# Shaping a minibinder around an exposed leucine

A leucine on a loop lies at the middle of this site, with acidic side chains to one side and a second loop nearby. The target is an AsnC family transcriptional regulator from Alphaproteobacteria, possibly a single domain of it, and the binder is a helical protein of 64 residues. All structures here are computed, as is every judgment of whether a swap strengthens, weakens or preserves binding.

Target sequence: MDPTNRRLLELLSENSRQSATALGKTLGLSRTAVQDRIAKLEYSGVIAGYTAVLNVQEEDIEALISVEILGRPCLPVLKSLKGLQGVIKVLSLAGAVDAVVWVKVPSTKALTQLVDKIAEDQRIGAVQSQVILNDL

Starting binder: SNPDIERMSQDEVRAFGKEVARRLFARYPGDDEILGRAPRLYRRIVSDPARAKATAAELAALLN

A model of the two together, with the target as the first chain:
Amino acid sequence: MDPTNRRLLELLSENSRQSATALGKTLGLSRTAVQDRIAKLEYSGVIAGYTAVLNVQEEDIEALISVEILGRPCLPVLKSLKGLQGVIKVLSLAGAVDAVVWVKVPSTKALTQLVDKIAEDQRIGAVQSQVILNDL
Amino acid sequence: SNPDIERMSQDEVRAFGKEVARRLFARYPGDDEILGRAPRLYRRIVSDPARAKATAAELAALLN
């Protein structure tokens, strides 16, 4: 990867709300050159998107749900997990645990219901949930 | 030699049961009875260690 694009991506990952002019001053580039580079990185999919980091959702419970998958191929099972309400991310793993599902739900009751729904899939052999106590 | 189920630790019984269940899914992809029973038996191995060896034997019998 182009060293200038690598540095641009680092700056954007720290603060994607910086102006193209400000990024240009840091990188030694014109505003237009920065805009063109960002557009190409977005079009190529290197920049997959942008998001807001929120501090206002501290009431929800977050958990990691470890899953063993019995049926192959694993991908259809993983996609079905990804589609469930409350699921933020699905990580496919090597080893005894086949996937970890990161969830955010409004209560312990909602967590139990989600775990039970995951366990309804006969392709899933074992499910274990761990509530996240701190995100440092 | 091949150790029988009775010599397995709980971790070994669980790993054995998982492998058997995976083989059942691969061998009988359209058999609703086996594909319903295999996960239930595997989950019982995990949840009831006192009976895990007997349950693993029941699960393994489905391969025959």

The leucine is the target's Leu70, and the binder's Ala21, Arg22, Phe25 and Tyr42 gather around it. The binder's first helix also faces the target's acidic Glu68 and Asp98, while its second helix meets the loop around Gln122. Each design is compared with the parent, the best design up to that point. Swaps are always in the binder.

## The loops around Leu70 and Gln122

The first design changes phenylalanine 25 to tyrosine. The original ring, on the first helix, rests against the target's Leu70, Gly71, Gln122 and Arg123. The predicted effect is unfavorable for binding, so the parent stays. Tyr25 keeps that packing and adds a hydrogen bond to the backbone of Gln122, while the binder's Arg43 gains contact with the target's Ala119. These contacts do not explain the decline.

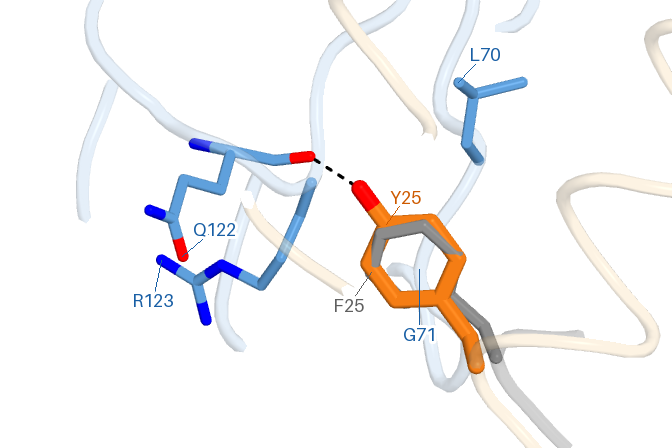
Phenylalanine 25 to tyrosine beside Leu70, Gly71, Gln122 and Arg123, with the old side chain in gray, the new one in orange and the target's residues in blue. In every panel, a dashed line is a polar contact in that particular model; the text counts only contacts that most of the models share.

On the second helix, the next swap is proline 39 to threonine. The proline touches only the target's Gln122. The computed verdict is strongly stabilizing for binding, and this design becomes the parent. Thr39 packs against both Leu70 and Gln122 and hydrogen-bonds to the Gln122 backbone. Threonine offers a methyl group and a hydroxyl in a small space, which probably suits a spot where a hydrophobic side chain lies next to exposed backbone.

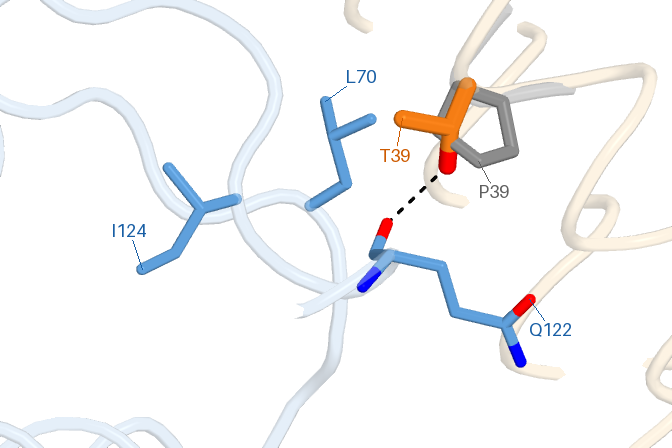
Proline 39 to threonine, with the target's Leu70, Gln122 and Ile124.

## The acidic patch and the flanks of the site

Back on the first helix, lysine 18 to phenylalanine replaces a residue that lies against the target's Glu68, forms a salt bridge with Asp98 and hydrogen-bonds to the backbone of Ala96. The variant is predicted to be a far worse binder than the parent and is dropped. It yields no reliable model of the complex. A phenyl ring can neither pair with an acid nor donate a hydrogen bond, so it likely leaves these polar groups without a partner.

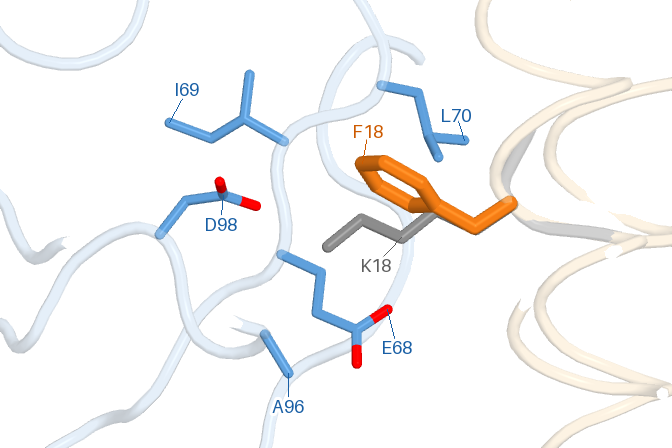
Lysine 18 to phenylalanine, overlaid on the parent's pose, near the target's Glu68, Ala96 and Asp98.

Two swaps come together on the second helix: leucine 35 to tyrosine and glycine 36 to alanine. Leu35 only grazes the target's Gln122, while the Gly36 backbone hydrogen-bonds to it. Predicted affinity comes out behind the parent's, and neither swap is kept. Tyr35 now packs against Gln122, but Ala36 merely brushes it and the hydrogen bond is gone. The added bulk may sit poorly beside the glutamine, though either swap could be responsible.

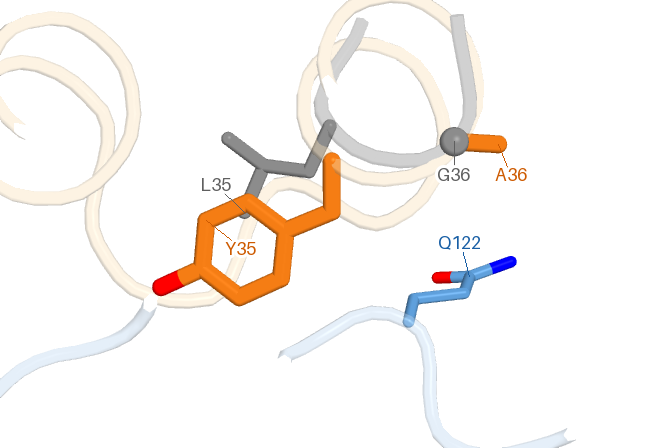
Leucine 35 to tyrosine and glycine 36 to alanine, beside the target's Gln122.

The next design pairs arginine 14 to lysine with tyrosine 42 to threonine. Arg14, on the first helix, forms a salt bridge with the target's Glu68. Tyr42, on the second, hydrogen-bonds to the same glutamate and lies against it, Leu70 and Gly125. The modelled effect is highly unfavorable for binding, so the parent stands. The binder has no dependable placement. Both replacements are shorter, which may put Glu68 out of reach or leave a gap where the ring was.

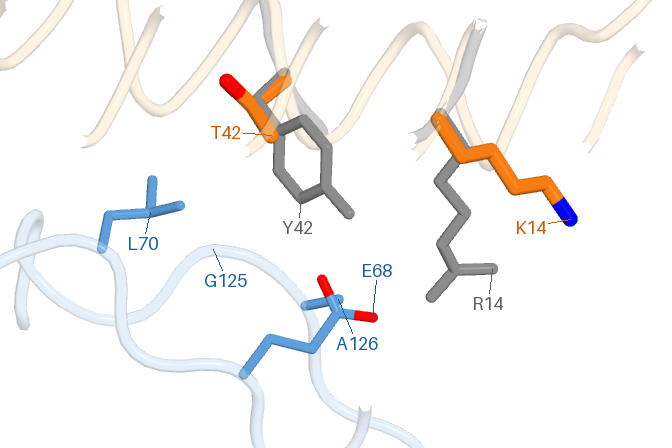
Arginine 14 to lysine and tyrosine 42 to threonine, overlaid on the parent's pose, with the target's Glu68, Leu70, Gly125 and Ala126.

## The first helix beside Leu70 and Arg72

Arginine 22 to glutamine is combined with alanine 26 to glutamate. Arg22 packs on the target's Leu70, hydrogen-bonds to the Ile69 backbone and pairs with Asp98, but it also sits close to the like charge of Arg72. Ala26 makes no lasting contact. The pair is predicted to stabilize binding, and both swaps carry forward.

Gln22 gives up the salt bridge, keeps the Ile69 and Leu70 contacts, and both packs against and hydrogen-bonds to Arg72. Glu26 also lies against Arg72. Removing a positive charge and adding a negative one plausibly makes this stretch a better neighbor for the target's arginine, although the two contributions cannot be separated.

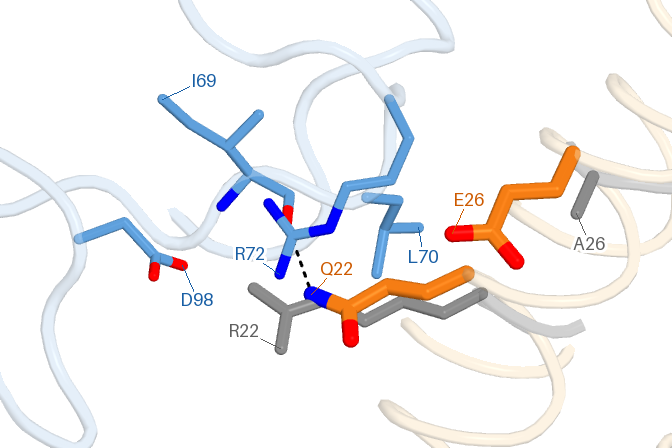
Arginine 22 to glutamine and alanine 26 to glutamate, with the target's Ile69, Leu70, Arg72 and Asp98.

Phenylalanine 25 to leucine alters the side chain that spans the target's Leu70, Gly71, Gln122 and Arg123. The result is expected to bind much less well than the parent and is set aside. Leu25 reaches only Leu70. The binder's Gln22 and Glu26 stop packing on Arg72, and its Asp32 loses a hydrogen bond to Gln122, although Leu35 moves against that glutamine. Hydrophobicity alone seems insufficient here: it probably takes a broad ring to bridge the two loops.

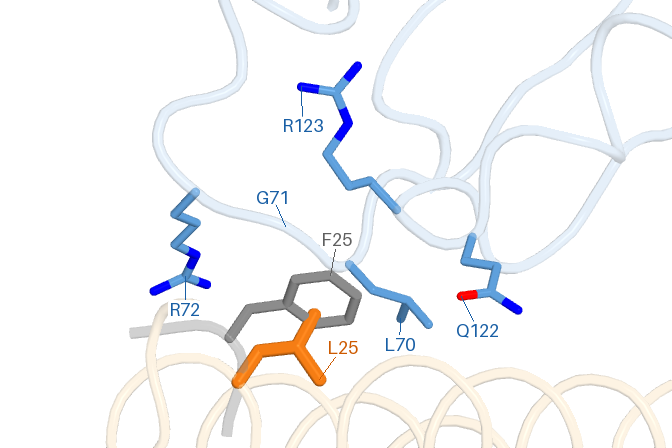
Phenylalanine 25 to leucine, with the target's Leu70, Gly71, Arg72, Gln122 and Arg123.

Another design makes the swaps lysine 18 to glutamine and phenylalanine 25 to proline. The lysine engages the target's Asp98 and the Ala96 backbone, and the ring covers both loops. Computed affinity falls far behind the parent's, and the design is discarded. No credible bound arrangement emerges. Glutamine has no charge to offer Asp98, while proline removes the ring and tends to distort a helix, so either could be enough.

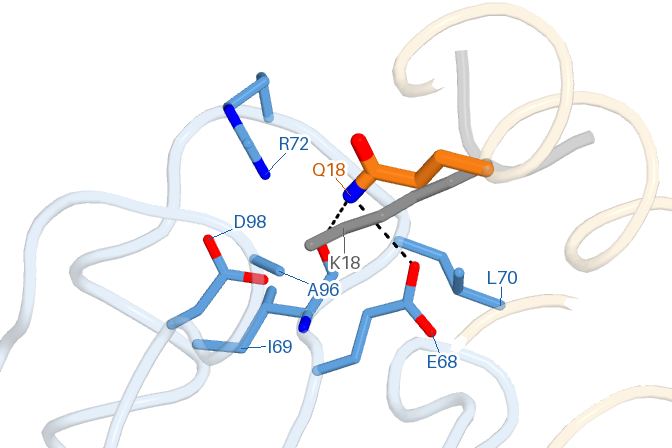
Lysine 18 to glutamine, near the target's Glu68, Ala96 and Asp98.

## Arg72 and the backbone from Ala119 to Gly125

Glutamate 26 to glycine comes with arginine 43 to lysine. Glu26 rests against the target's Arg72. Arg43, on the second helix, hydrogen-bonds to the backbone of Ala119, Asp121 and Ile124 and touches Gly125. The predicted effect on binding is very unfavorable, leaving the parent in place. The model cannot position this binder with confidence. Lysine keeps the charge but lacks arginine's wide, flat set of hydrogen-bond donors, and glycine may also loosen the first helix.

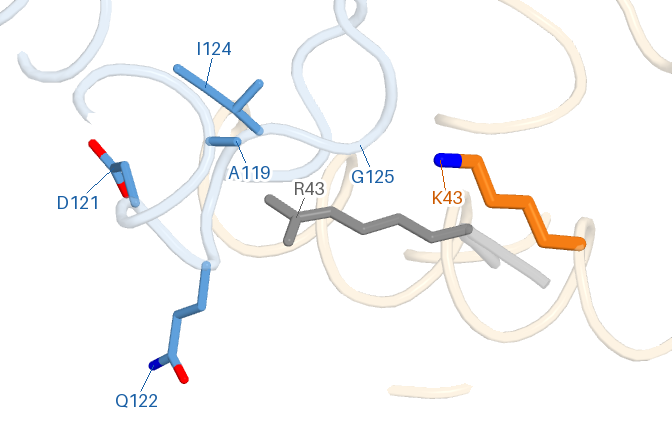
Arginine 43 to lysine, overlaid on the parent's pose, with the target's Ala119, Asp121, Ile124 and Gly125.

The following design joins valine 13 to alanine with phenylalanine 25 to tyrosine. Val13, on the first helix, has no regular contact with the target, while Phe25 still lies across Leu70, Gly71, Gln122 and Arg123. The modelled verdict is stabilizing for binding, and this becomes the new parent.

Ala13 also stays clear of the target. Tyr25 packs on Leu70, Gly71 and Arg123 and hydrogen-bonds to the Gln122 backbone. Elsewhere, the binder's Lys18 gains a salt bridge with Glu68 and its Val46 meets Ala126, while its Asp32 and Gly36 lose their hydrogen bonds to Gln122. The same tyrosine swap fared worse in the starting binder, so the gain may come from Ala13, from the swaps adopted since, or from their combination with the tyrosine.

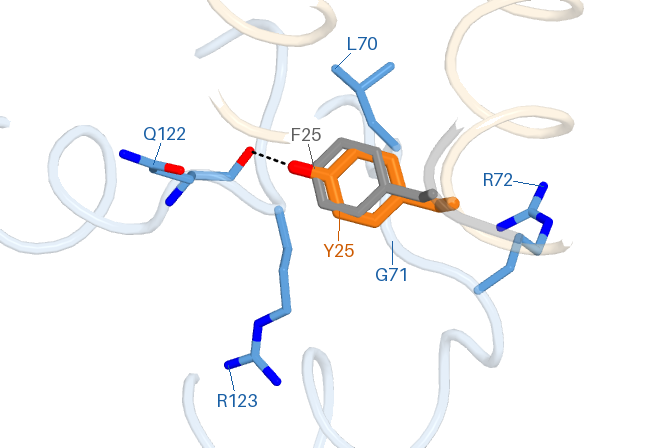
Phenylalanine 25 to tyrosine, with the target's Leu70, Gly71, Arg72, Gln122 and Arg123.

Next come glutamate 26 to glutamine and arginine 43 to tryptophan. As before, Glu26 touches the target's Arg72, and Arg43 bonds to the backbone of Ala119, Asp121 and Ile124. This variant is predicted to be a much poorer binder than the parent and goes no further. Its docking is too uncertain to read contacts from. A bulky indole is unlikely to reproduce arginine's hydrogen bonds, though the lost charge at position 26 may matter too.

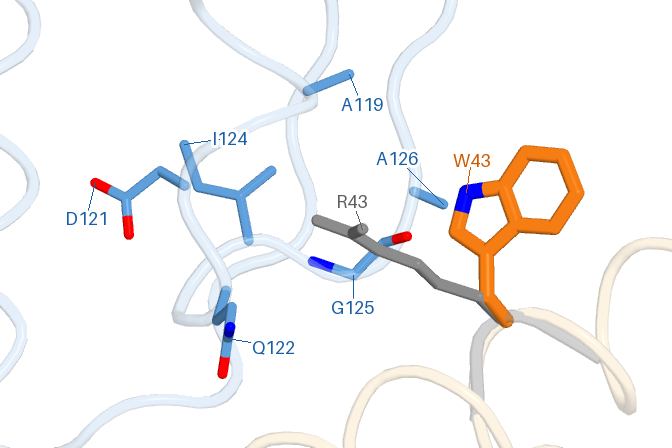
Arginine 43 to tryptophan, beside the target's Ala119, Asp121, Ile124 and Gly125.

## The rings around Leu70

Tyrosine 42 to phenylalanine removes the hydroxyl from a residue that hydrogen-bonds to the target's Glu68 and packs against Glu68, Leu70 and Gly125. Predicted affinity comes out about even, and the parent is retained. Phe42 still covers Leu70 and Gly125 but loses Glu68, and the binder's Val46 no longer touches Ala126. This suggests that the ring does most of the work and the hydroxyl is optional.

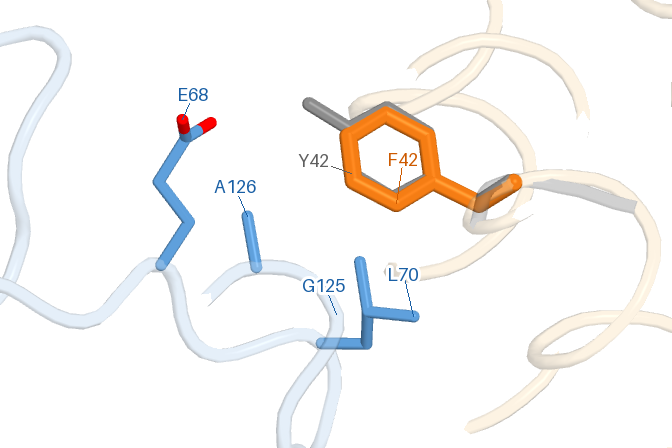
Tyrosine 42 to phenylalanine, with the target's Glu68, Leu70, Gly125 and Ala126.

Tyrosine 25 to tryptophan is tried with glutamate 33 to alanine. Tyr25 lies on the target's Leu70, Gly71 and Arg123 and bonds to the Gln122 backbone. Glu33, on the second helix, has no persistent contact. The computed effect is roughly neutral for binding, so the parent is unchanged. Trp25 keeps the packing and trades the hydrogen bond for packing against Gln122, while Ala33 remains off the interface. There appears to be room for a larger ring, with no evident benefit.

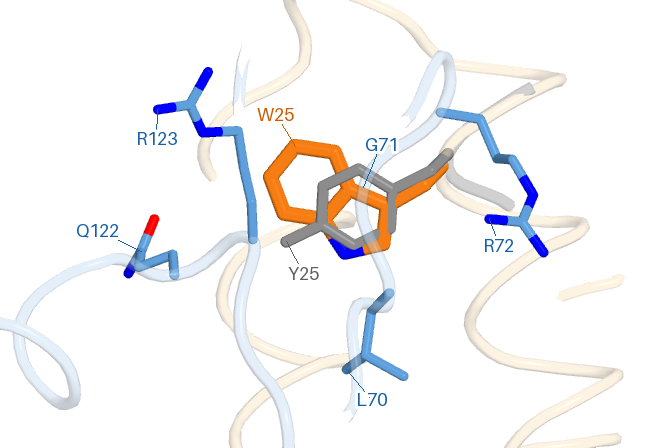
Tyrosine 25 to tryptophan, with the target's Leu70, Gly71, Arg72, Gln122 and Arg123.

Alanine 21 to leucine and tyrosine 42 to arginine change residues on opposite helices that both touch the target's Leu70, with Tyr42 also meeting Glu68 and Gly125. The prediction is strongly destabilizing for binding, and the pair is not kept. No trustworthy complex is obtained. Leucine may crowd a space that fits alanine, and arginine may be a poor substitute for a ring against Leu70, even with an acid nearby.

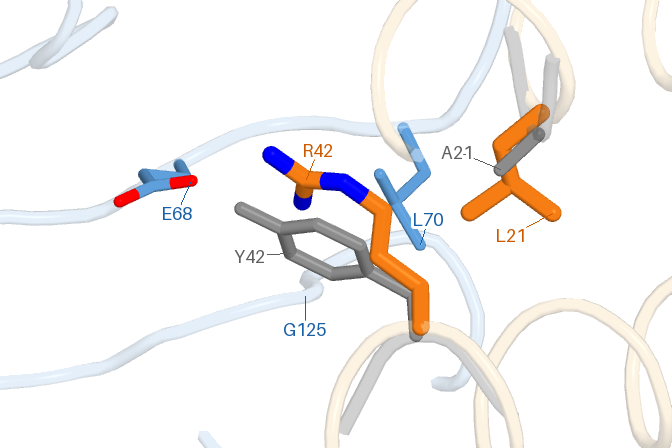
Alanine 21 to leucine and tyrosine 42 to arginine, overlaid on the parent's pose, with the target's Glu68, Leu70 and Gly125.

## The first helix along Glu68 and Asp98

A further design combines arginine 14 to tyrosine with tyrosine 25 to lysine. Arg14 pairs with the target's Glu68, and Tyr25 bridges the two loops. The variant is modelled as a far weaker binder than the parent, which stays. Its position on the target is unresolved. Tyrosine cannot form the salt bridge, and lysine replaces a ring with a positive charge near the target's Arg72 and Arg123, so both swaps may contribute.

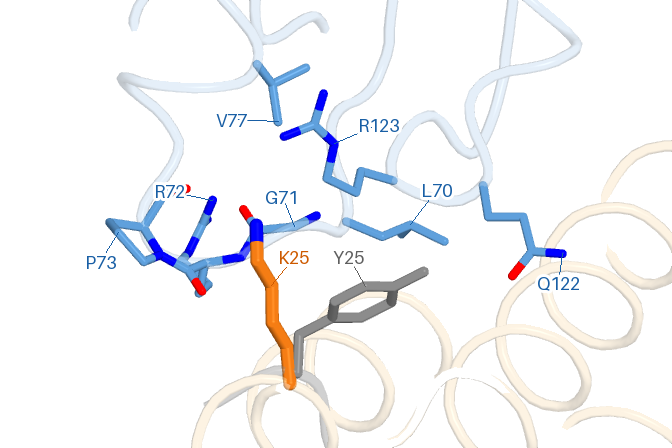
Tyrosine 25 to lysine, overlaid on the parent's pose, near the target's Leu70, Gly71, Arg72, Gln122 and Arg123.

Arginine 14 to glutamine is paired with lysine 18 to arginine. Both original residues form salt bridges with the target's Glu68, and Lys18 also reaches Asp98 and the Ala96 backbone. Expected affinity comes out well behind the parent's, and neither swap is adopted.

Gln14 hardly reaches Glu68, and Arg18 pairs with Glu68 but loses Asp98 and Ala96. The binder's Gln22 and Glu26 also let go of Arg72, although its Arg43 gains a hydrogen bond to the Gly125 backbone. Keeping a positive charge at position 18 does not preserve the network in this pairing, perhaps because the first helix shifts.

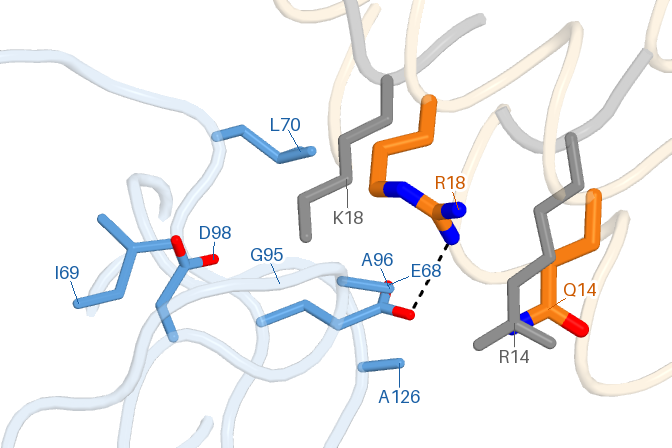
Arginine 14 to glutamine and lysine 18 to arginine, with the target's Glu68, Ala96 and Asp98.

## What this target wants

The best design carries valine 13 to alanine, arginine 22 to glutamine, phenylalanine 25 to tyrosine, alanine 26 to glutamate and proline 39 to threonine. It is predicted to bind far better than the starting binder, with a confidently modelled interface.

Final binder: SNPDIERMSQDEARAFGKEVAQRLYERYPGDDEILGRATRLYRRIVSDPARAKATAAELAALLN

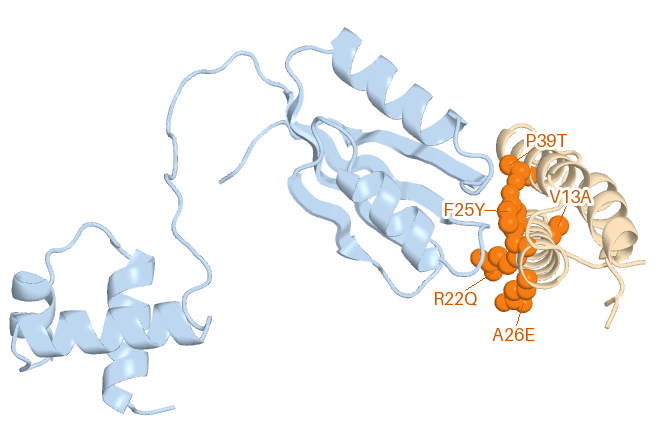
The final complex, with the target in pale blue, the binder in pale orange and the side chains that differ from the start as orange spheres.

The predictions favor surrounding the target's Leu70 with aromatic rings at binder positions 25 and 42. Phenylalanine, tyrosine and tryptophan are all workable at 25, with the preference depending on the rest of the sequence, and either tyrosine or phenylalanine serves at 42. Threonine at 39, which combines packing with a hydrogen bond to the target's backbone, gives the clearest gain from a single swap.

Around this center, they favor matching the target's polar groups: Arg14 and Lys18 for the acidic patch, Gln22 with Glu26 beside Arg72, and Arg43 for the exposed backbone from Ala119 to Ile124.

They argue against a nonaromatic residue at 25 and a hydrophobic ring at 18. Designs that remove the ring at 42, replace arginine at 14 or 43, or enlarge Ala21 or the pair at 35 and 36 also fare worse, but those swaps come only in pairs, so their individual costs remain uncertain.